# Mutating an antibody Fv against the LTD domain of IFA-2

The target was the LTD domain of the Caenorhabditis elegans intermediate filament protein IFA-2: SRTSYQRSAKGNVAIKETSPEGKFVILENTHRAKEEPLGDWKLKRKIDGKREIVFTFPSDYILHPFQSVKIFARGQGIANPPEVLIFEGDETFGVGANVQTILYNNKGEERATHIQRQ

The starting Fv, with its heavy chain (HC) and light chain (LC) each numbered sequentially, was: VH: QVQLQQSGPRLVRPSQTLSLTCAISGDSVSNTEFMWSWIRQSPSRGLEWLGRTYYDEEWVNDYAVSVKSRITVNPDTSRNQFTLQLNSVTPEDTALYYCARFPLKSGLKEEDLYYWGQGTLVTVSS VL: QSALTQPASVSGSPGQSITISCTGTSSLAGYMDHVSWYQQHPDKAPKVLLYEASKRASGVSSRFSGSKSGNTASLTISGLQAEDQADYHCSSVISSGKDVFGGGTKLTVL

Folding the sequences together gives this model.
Amino acid sequence: SRTSYQRSAKGNVAIKETSPEGKFVILENTHRAKEEPLGDWKLKRKIDGKREIVFTFPSDYILHPFQSVKIFARGQGIANPPEVLIFEGDETFGVGANVQTILYNNKGEERATHIQRQ
Amino acid sequence: QVQLQQSGPRLVRPSQTLSLTCAISGDSVSNTEFMWSWIRQSPSRGLEWLGRTYYDEEWVNDYAVSVKSRITVNPDTSRNQFTLQLNSVTPEDTALYYCARFPLKSGLKEEDLYYWGQGTLVTVSS
Amino acid sequence: QSALTQPASVSGSPGQSITISCTGTSSLAGYMDHVSWYQQHPDKAPKVLLYEASKRASGVSSRFSGSKSGNTASLTISGLQAEDQADYHCSSVISSGKDVFGGGTKLTVL
């Protein structure tokens, strides 16, 4: 079987990578010069159309130009803010054949997607 | 097809202002996906980024520290061009000057993102 | 003195593979996914080969490939040909959002 990925972004923050083992998600600021304040933005993962996992950014978080942030599930990595954050809600971001990861701004608007299909 | 065509004087006397123009065809200087840069090249310093302009909700300029006190880069939307002004030149400013279009963001889907002008050799001497 | 360091020269024989490195200071490790590589023949403007570390520009041969590890980006040219003899430049963004170029590498094909 073959896994495929589709990504899109409506602004300067993209979902760069999702771990197939559910260990982490990586976001990137794709603008070379413009800061992106992500306070209270939400990263939602929907696994096989049913299970939903939500990570919320700290209220004062800023993703700097061209920088990435790696978000590990609890126990999967060591925090090193602002470059590395921990999703404290679960030891996994979920694993499945069809996984939809969506970034929402603090107004609930969809800003980026990463879709895994198996 | 995008093309950058440079113009301007090739000889400038010390203490005067070096002025170059980069005319754009096939794109707009106000295109929010790209930035418009000046780069120069000399045997002693190689390629040296001088500065840029771009539009992102407003016009933004960024300049290299080495020339910041003397440089201005201006967009001209009516003529679809951008200019370099470098004040108070010395013989150390003798170089081959290029304008360029570079992407402002990563992950753009277009096929052809980078363009350079043809180059203008500017000599600063009395 | 650039924040990006390249070897001054590299040489190879036709048919061989060569690699040109572009090493930033440790603070540039987060920016190396944004390195561009340019080829410049004598009396010509630079021409982009690769951008975003490994993406080939339109019309660029698959003999040119790019990679990065930590604060070092690498350009690899396989199946070296006489026309590959040129200067090669890397470029990246630094933390202030400004651009920087490496010092350039002269490739000689023997």

All structures and binding outcomes here were computed, and none was measured experimentally.

## Trial 1: LC aspartate 99 to tryptophan

LC Asp99, in CDR-L3, formed a salt bridge with target Arg32. With tryptophan in its place, the binder was predicted to fall far short of the starting design, which remained the template, the best design so far.

The mutant could not be placed on the target with confidence, so its contacts were unknown. Exchanging the arginine's charge partner for a bulky, neutral ring was the likely problem.

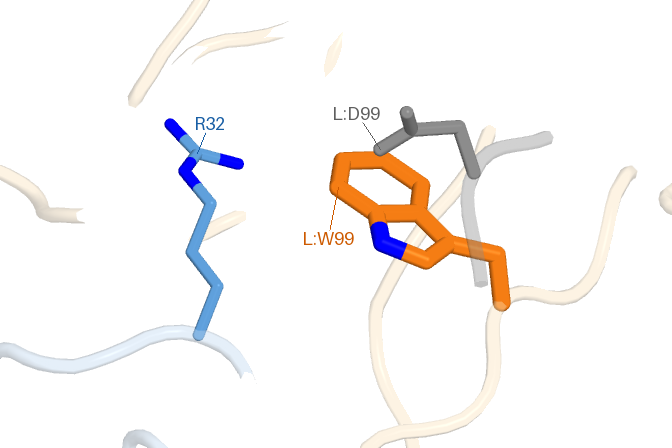
LC aspartate 99 to tryptophan beside target Arg32, with the old side chain in gray, the new one in orange and the target in blue. Dashes in these pictures mark polar contacts in a single prediction; the text follows the consensus of the predictions, so the two can differ.

## Trial 2: LC tyrosine 31 to threonine

LC Tyr31, in CDR-L1, lay against target Phe66 and Gln67. For the binder carrying threonine there, predicted association was favored over the template, and the mutation was carried forward.

Threonine touched the same two residues. Next door, LC Gly30 gained a backbone hydrogen bond with target Ser68, while HC Tyr54 reached target Ala33 and HC Phe102 reached target Arg32. A salt bridge from HC Glu57 to target Lys34 was lost. The smaller side chain probably let the loop settle closer.

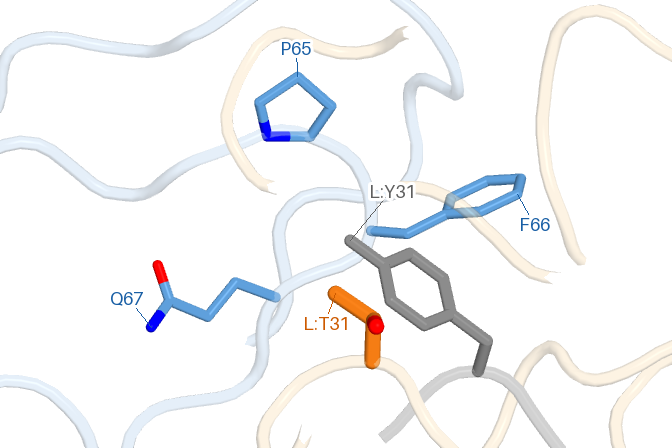
LC tyrosine 31 to threonine, with target Pro65, Phe66 and Gln67.

## Trial 3: HC lysine 105 to tyrosine, LC valine 93 to isoleucine and LC isoleucine 94 to aspartate

HC Lys105, in CDR-H3, hydrogen-bonded to target Asn12 and rested on target His31. In CDR-L3, LC Val93 touched target Phe66, and LC Ile94 had no lasting contact. Here changing them to tyrosine, isoleucine and aspartate, respectively, raised predicted binding slightly, and all three entered the template.

HC Tyr105 kept only the His31 contact, LC Ile93 touched target Arg32 as well as Phe66, and LC Asp94 found no steady partner. HC Ser106 also met Phe66, while LC His34 stopped packing against target Glu28. Fuller packing around Arg32 and Phe66 may have helped, but this trial could not credit any single mutation.

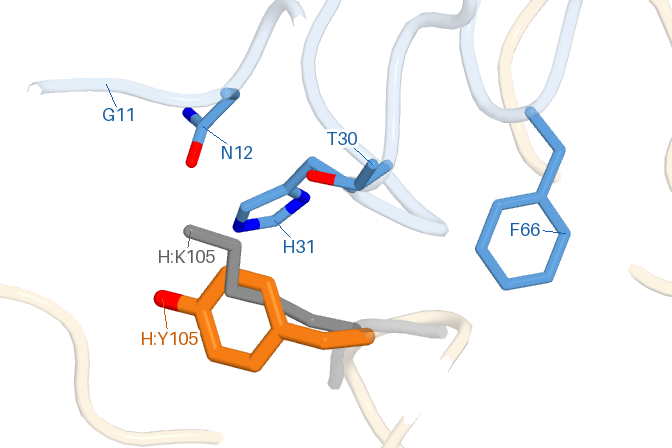
HC lysine 105 to tyrosine, with target Asn12, Thr30, His31 and Phe66.

## Trial 4: LC histidine 34 to tyrosine

LC His34, in CDR-L1, hydrogen-bonded to target Glu28 and to the backbone of target Phe66, and also packed against Phe66. In the tyrosine variant, modelled binding was weaker than in the template, so histidine stayed.

Tyrosine bonded to target Glu28 and Ser68 and touched Phe66 and Gln67. However, the bond to the Phe66 backbone disappeared, as did the contact between LC Thr31 and Phe66. The longer side chain probably fitted poorly despite reaching more partners.

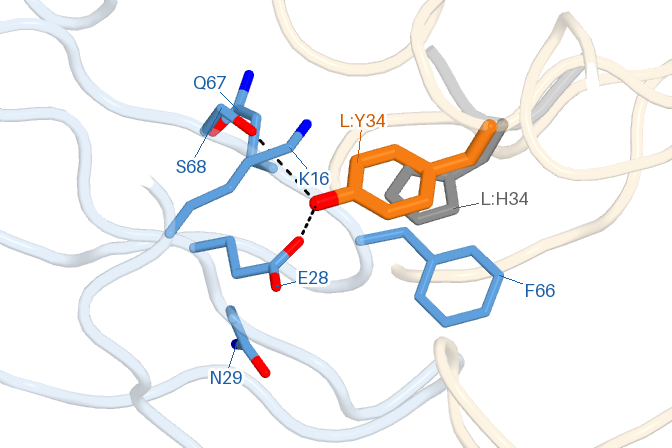
LC histidine 34 to tyrosine, with target Glu28, Phe66, Gln67 and Ser68.

## Trial 5: LC threonine 31 to tyrosine

LC Thr31 rested against target Phe66. When tyrosine was reintroduced, the predicted verdict was a large impairment, and the template kept threonine.

The ring lay against target His64, Pro65 and Gln67, and LC Ile93 traded target Arg32 for Pro65. LC Gly30 lost its backbone bond with target Ser68, and LC Asp33 its salt bridge with target Lys16. The added bulk seemed to displace the light-chain loops.

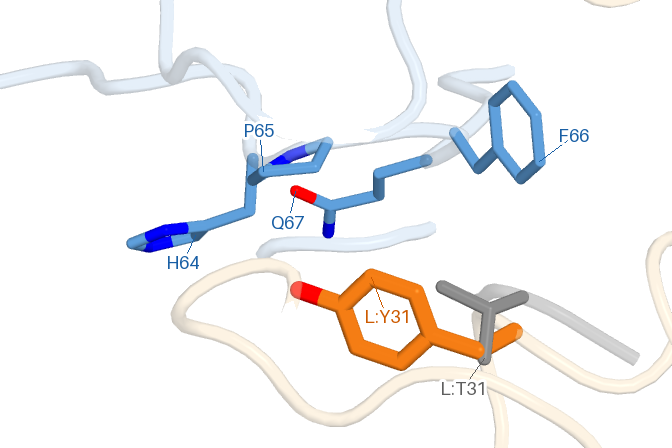
LC threonine 31 to tyrosine, with target His64, Pro65, Phe66 and Gln67.

## Trial 6: LC glycine 30 to asparagine

LC Gly30, in CDR-L1, shared a backbone hydrogen bond with target Ser68. In the computational screen, asparagine there was predicted to weaken binding, and it was not kept.

Asparagine bonded to the Ser68 backbone and touched target Gln67 and Glu83, but the pairing of the two backbones was gone. LC Thr31 left target Phe66, while LC Ile93 gained target Pro65. Having no side chain, glycine probably allowed a closer approach.

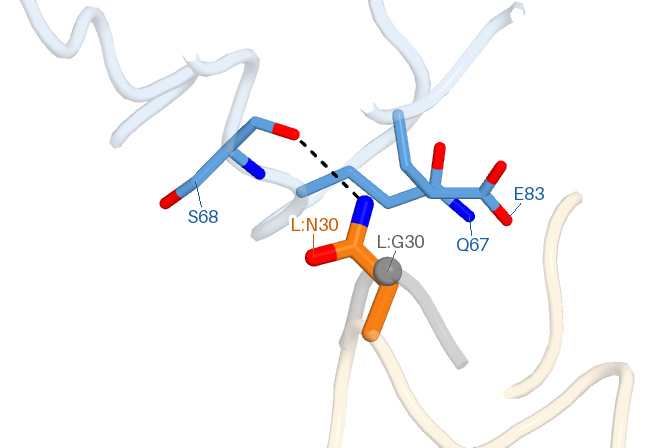
LC glycine 30 to asparagine, with target Gln67, Ser68 and Glu83.

## Trial 7: LC histidine 34 to aspartate

Aspartate replaced LC His34, which linked target Glu28 and Phe66. With this mutation included, the binder was expected to underperform the template by a wide margin, and histidine was retained.

Aspartate still touched Phe66 but made neither of histidine's hydrogen bonds. Both it and LC Glu52 formed salt bridges with target Arg32, which lost its packing against HC Met35 and Phe102. The acid was probably a poor neighbor for Glu28 and may have drawn the arginine away from the heavy chain.

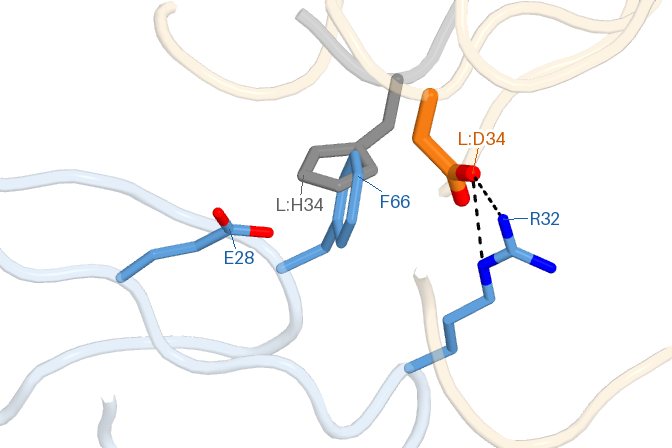
LC histidine 34 to aspartate, with target Glu28, Arg32 and Phe66.

## Trial 8: LC serine 95 to glutamate

LC Ser95, in CDR-L3, hydrogen-bonded through its backbone to target His64. For the binder carrying glutamate, computed association was on par with the template, which was left unchanged.

The bond persisted, and LC His34 gained packing against target Glu28. A contact made by the backbone presumably depended little on the side chain.

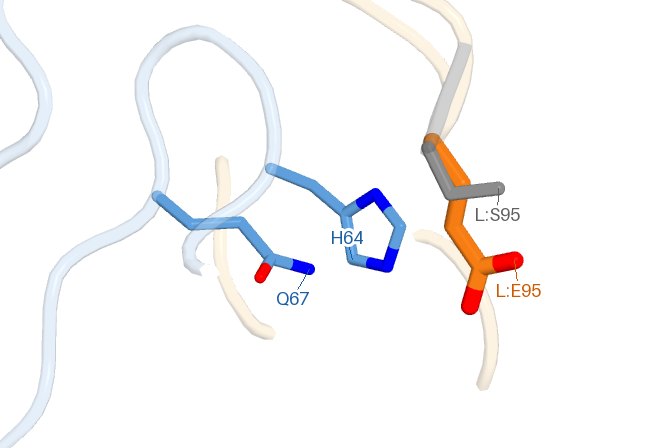
LC serine 95 to glutamate, with target His64 and Gln67.

## Trial 9: HC tyrosine 105 to histidine

HC Tyr105 lay against target His31. Here a change to histidine lowered predicted binding, so tyrosine stayed.

Histidine bonded to target Asn12 and touched Thr30 and His31. Elsewhere, hydrogen bonds were lost between HC Asp56 and target His31, LC Gly30 and target Ser68, and LC Ser95 and target His64. The local gain may have come with a less favorable seating of the whole Fv.

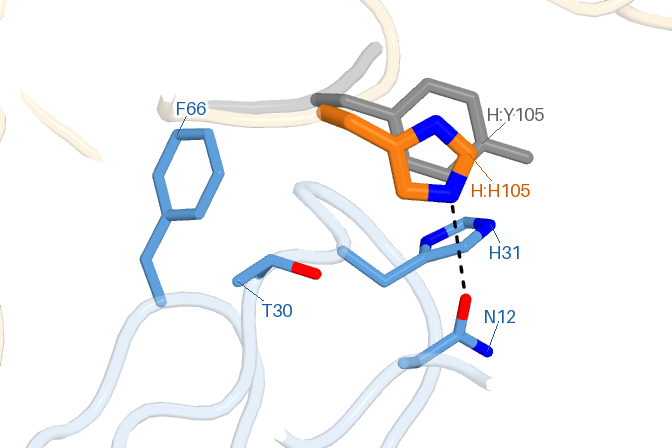
HC tyrosine 105 to histidine, with target Asn12, Thr30, His31 and Phe66.

## Trial 10: LC histidine 34 to leucine

Leucine offered a nonpolar replacement for LC His34, the hydrogen-bond partner of target Glu28 and the Phe66 backbone. In this variant, modelled binding was far weaker than in the template, and the mutation was dropped.

Leucine touched target Arg32 and Phe66, but its side chain could make neither bond. Arg32 left HC Met35, and HC Asp56 lost its bond to target His31. New contacts, including a hydrogen bond from HC Tyr114 to Arg32, apparently could not make up for histidine's polar interactions.

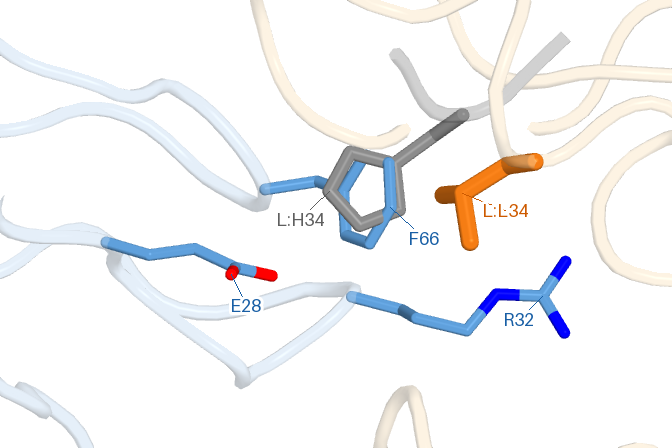
LC histidine 34 to leucine, with target Glu28, Arg32 and Phe66.

## Trial 11: LC threonine 31 to serine

Changing LC Thr31 to serine removed a methyl group from a side chain that touched target Phe66. The predicted verdict was essentially no change, and threonine remained in the template.

Serine only grazed target Phe66 and Gln67. LC His34 gained packing against target Glu28, and HC Asp56 lost its bond to target His31. Small size seemed to matter more at LC position 31 than close packing did.

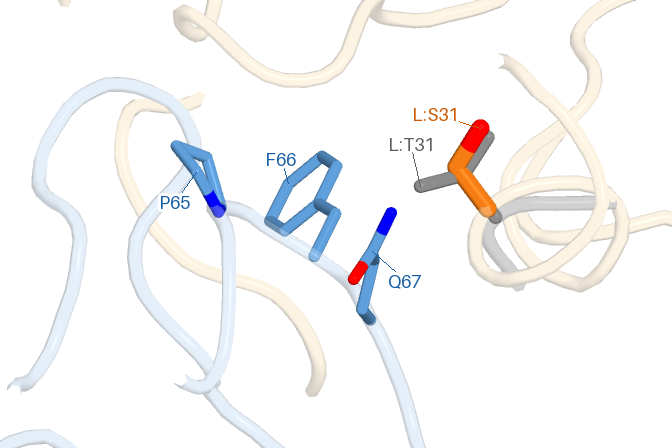
LC threonine 31 to serine, with target Pro65, Phe66 and Gln67.

## Trial 12: HC tyrosine 105 to lysine

HC Tyr105, which packed against target His31, was returned to lysine while LC Ile93 and Asp94 stayed in place. The screen predicted weaker binding, so the template kept tyrosine.

Lysine still touched His31 and recovered its bond to target Asn12, but LC Gly30 lost its backbone bond with target Ser68. Histidine had made the same trade, suggesting that reaching Asn12 carried a cost elsewhere. This reversal isolated tyrosine as a useful part of trial 3, leaving the two LC mutations unresolved.

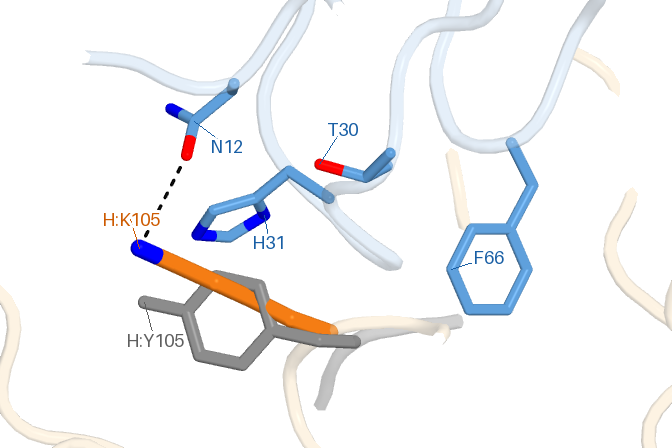
HC tyrosine 105 to lysine, with target Asn12, Thr30, His31 and Phe66.

## Trial 13: LC aspartate 99 to glutamate

LC Asp99, the salt-bridge partner of target Arg32, was lengthened by one methylene group to glutamate. With this mutation, the binder was predicted to outbind the template slightly, and it became the new template.

The salt bridge held, HC Tyr114 gained a hydrogen bond to Arg32, and the positive charge of HC Arg52 no longer sat close to that arginine. The longer acid probably held it in a more favorable position.

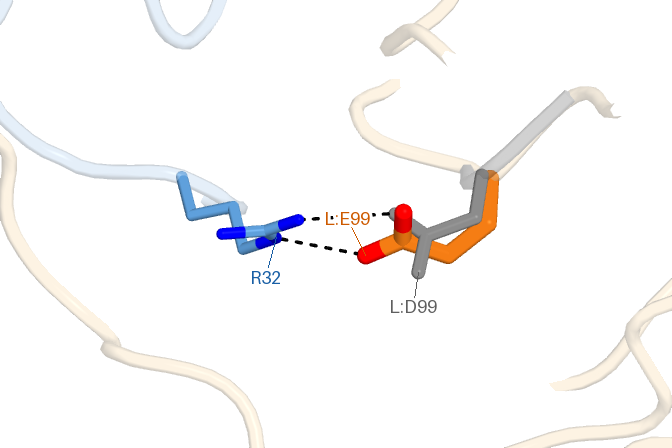
LC aspartate 99 to glutamate, with target Arg32.

## Trial 14: LC threonine 31 to tyrosine

LC Thr31, still against target Phe66, was changed to tyrosine, now alongside LC Glu99. For this binder, predicted association was disfavored relative to the template, and threonine stayed.

Tyrosine touched target His64 and Gln67, and LC Ile93 again traded target Arg32 for Pro65. LC Asp33 lost its salt bridge with target Lys16, and HC Tyr114 its bond to Arg32. As in trial 5, the ring was probably too large to let the loop sit well.

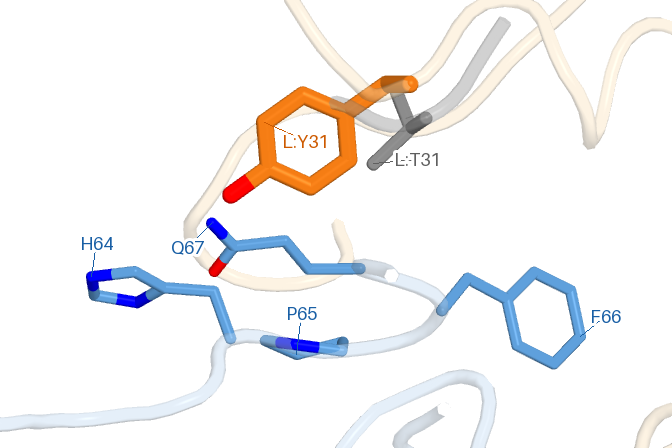
LC threonine 31 to tyrosine, with target His64, Pro65, Phe66 and Gln67.

## The resulting design

The best design came from trial 13 and was predicted to bind far better than the start, with a confidently modelled interface. It carried HC lysine 105 to tyrosine and, in the LC, tyrosine 31 to threonine, valine 93 to isoleucine, isoleucine 94 to aspartate and aspartate 99 to glutamate.

Its sequence was: VH: QVQLQQSGPRLVRPSQTLSLTCAISGDSVSNTEFMWSWIRQSPSRGLEWLGRTYYDEEWVNDYAVSVKSRITVNPDTSRNQFTLQLNSVTPEDTALYYCARFPLYSGLKEEDLYYWGQGTLVTVSS VL: QSALTQPASVSGSPGQSITISCTGTSSLAGTMDHVSWYQQHPDKAPKVLLYEASKRASGVSSRFSGSKSGNTASLTISGLQAEDQADYHCSSIDSSGKEVFGGGTKLTVL

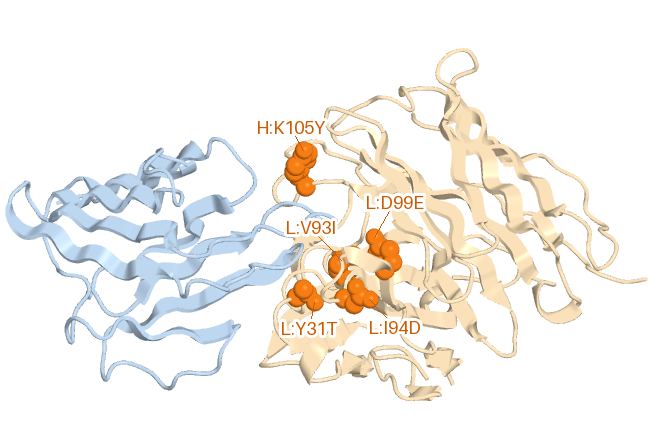
The final complex, with the target in pale blue, the binder in pale orange and the side chains that differ from the start as orange spheres.

## What this target wanted from a binder

The predictions favored surrounding target Arg32 with an acid at LC 99, glutamate slightly ahead of aspartate, supported by packing from HC Met35, HC Phe102 and LC Ile93. Beside target His31, they preferred tyrosine at HC 105 to lysine or histidine. HC Tyr54, Asp56, Leu104 and Ser106 also held this target loop but were never varied.

Around target Phe66, the predictions favored a compact CDR-L1, with glycine at LC 30 for backbone pairing with target Ser68 and threonine or serine at LC 31. Histidine at LC 34, bonding to both target Glu28 and the Phe66 backbone, beat every replacement tried, whereas LC 95 accepted either serine or glutamate.

They disfavored tryptophan at LC 99, tyrosine at LC 31 and asparagine at LC 30. More broadly, they tended to penalize mutations that gained local contacts while breaking established hydrogen bonds or salt bridges.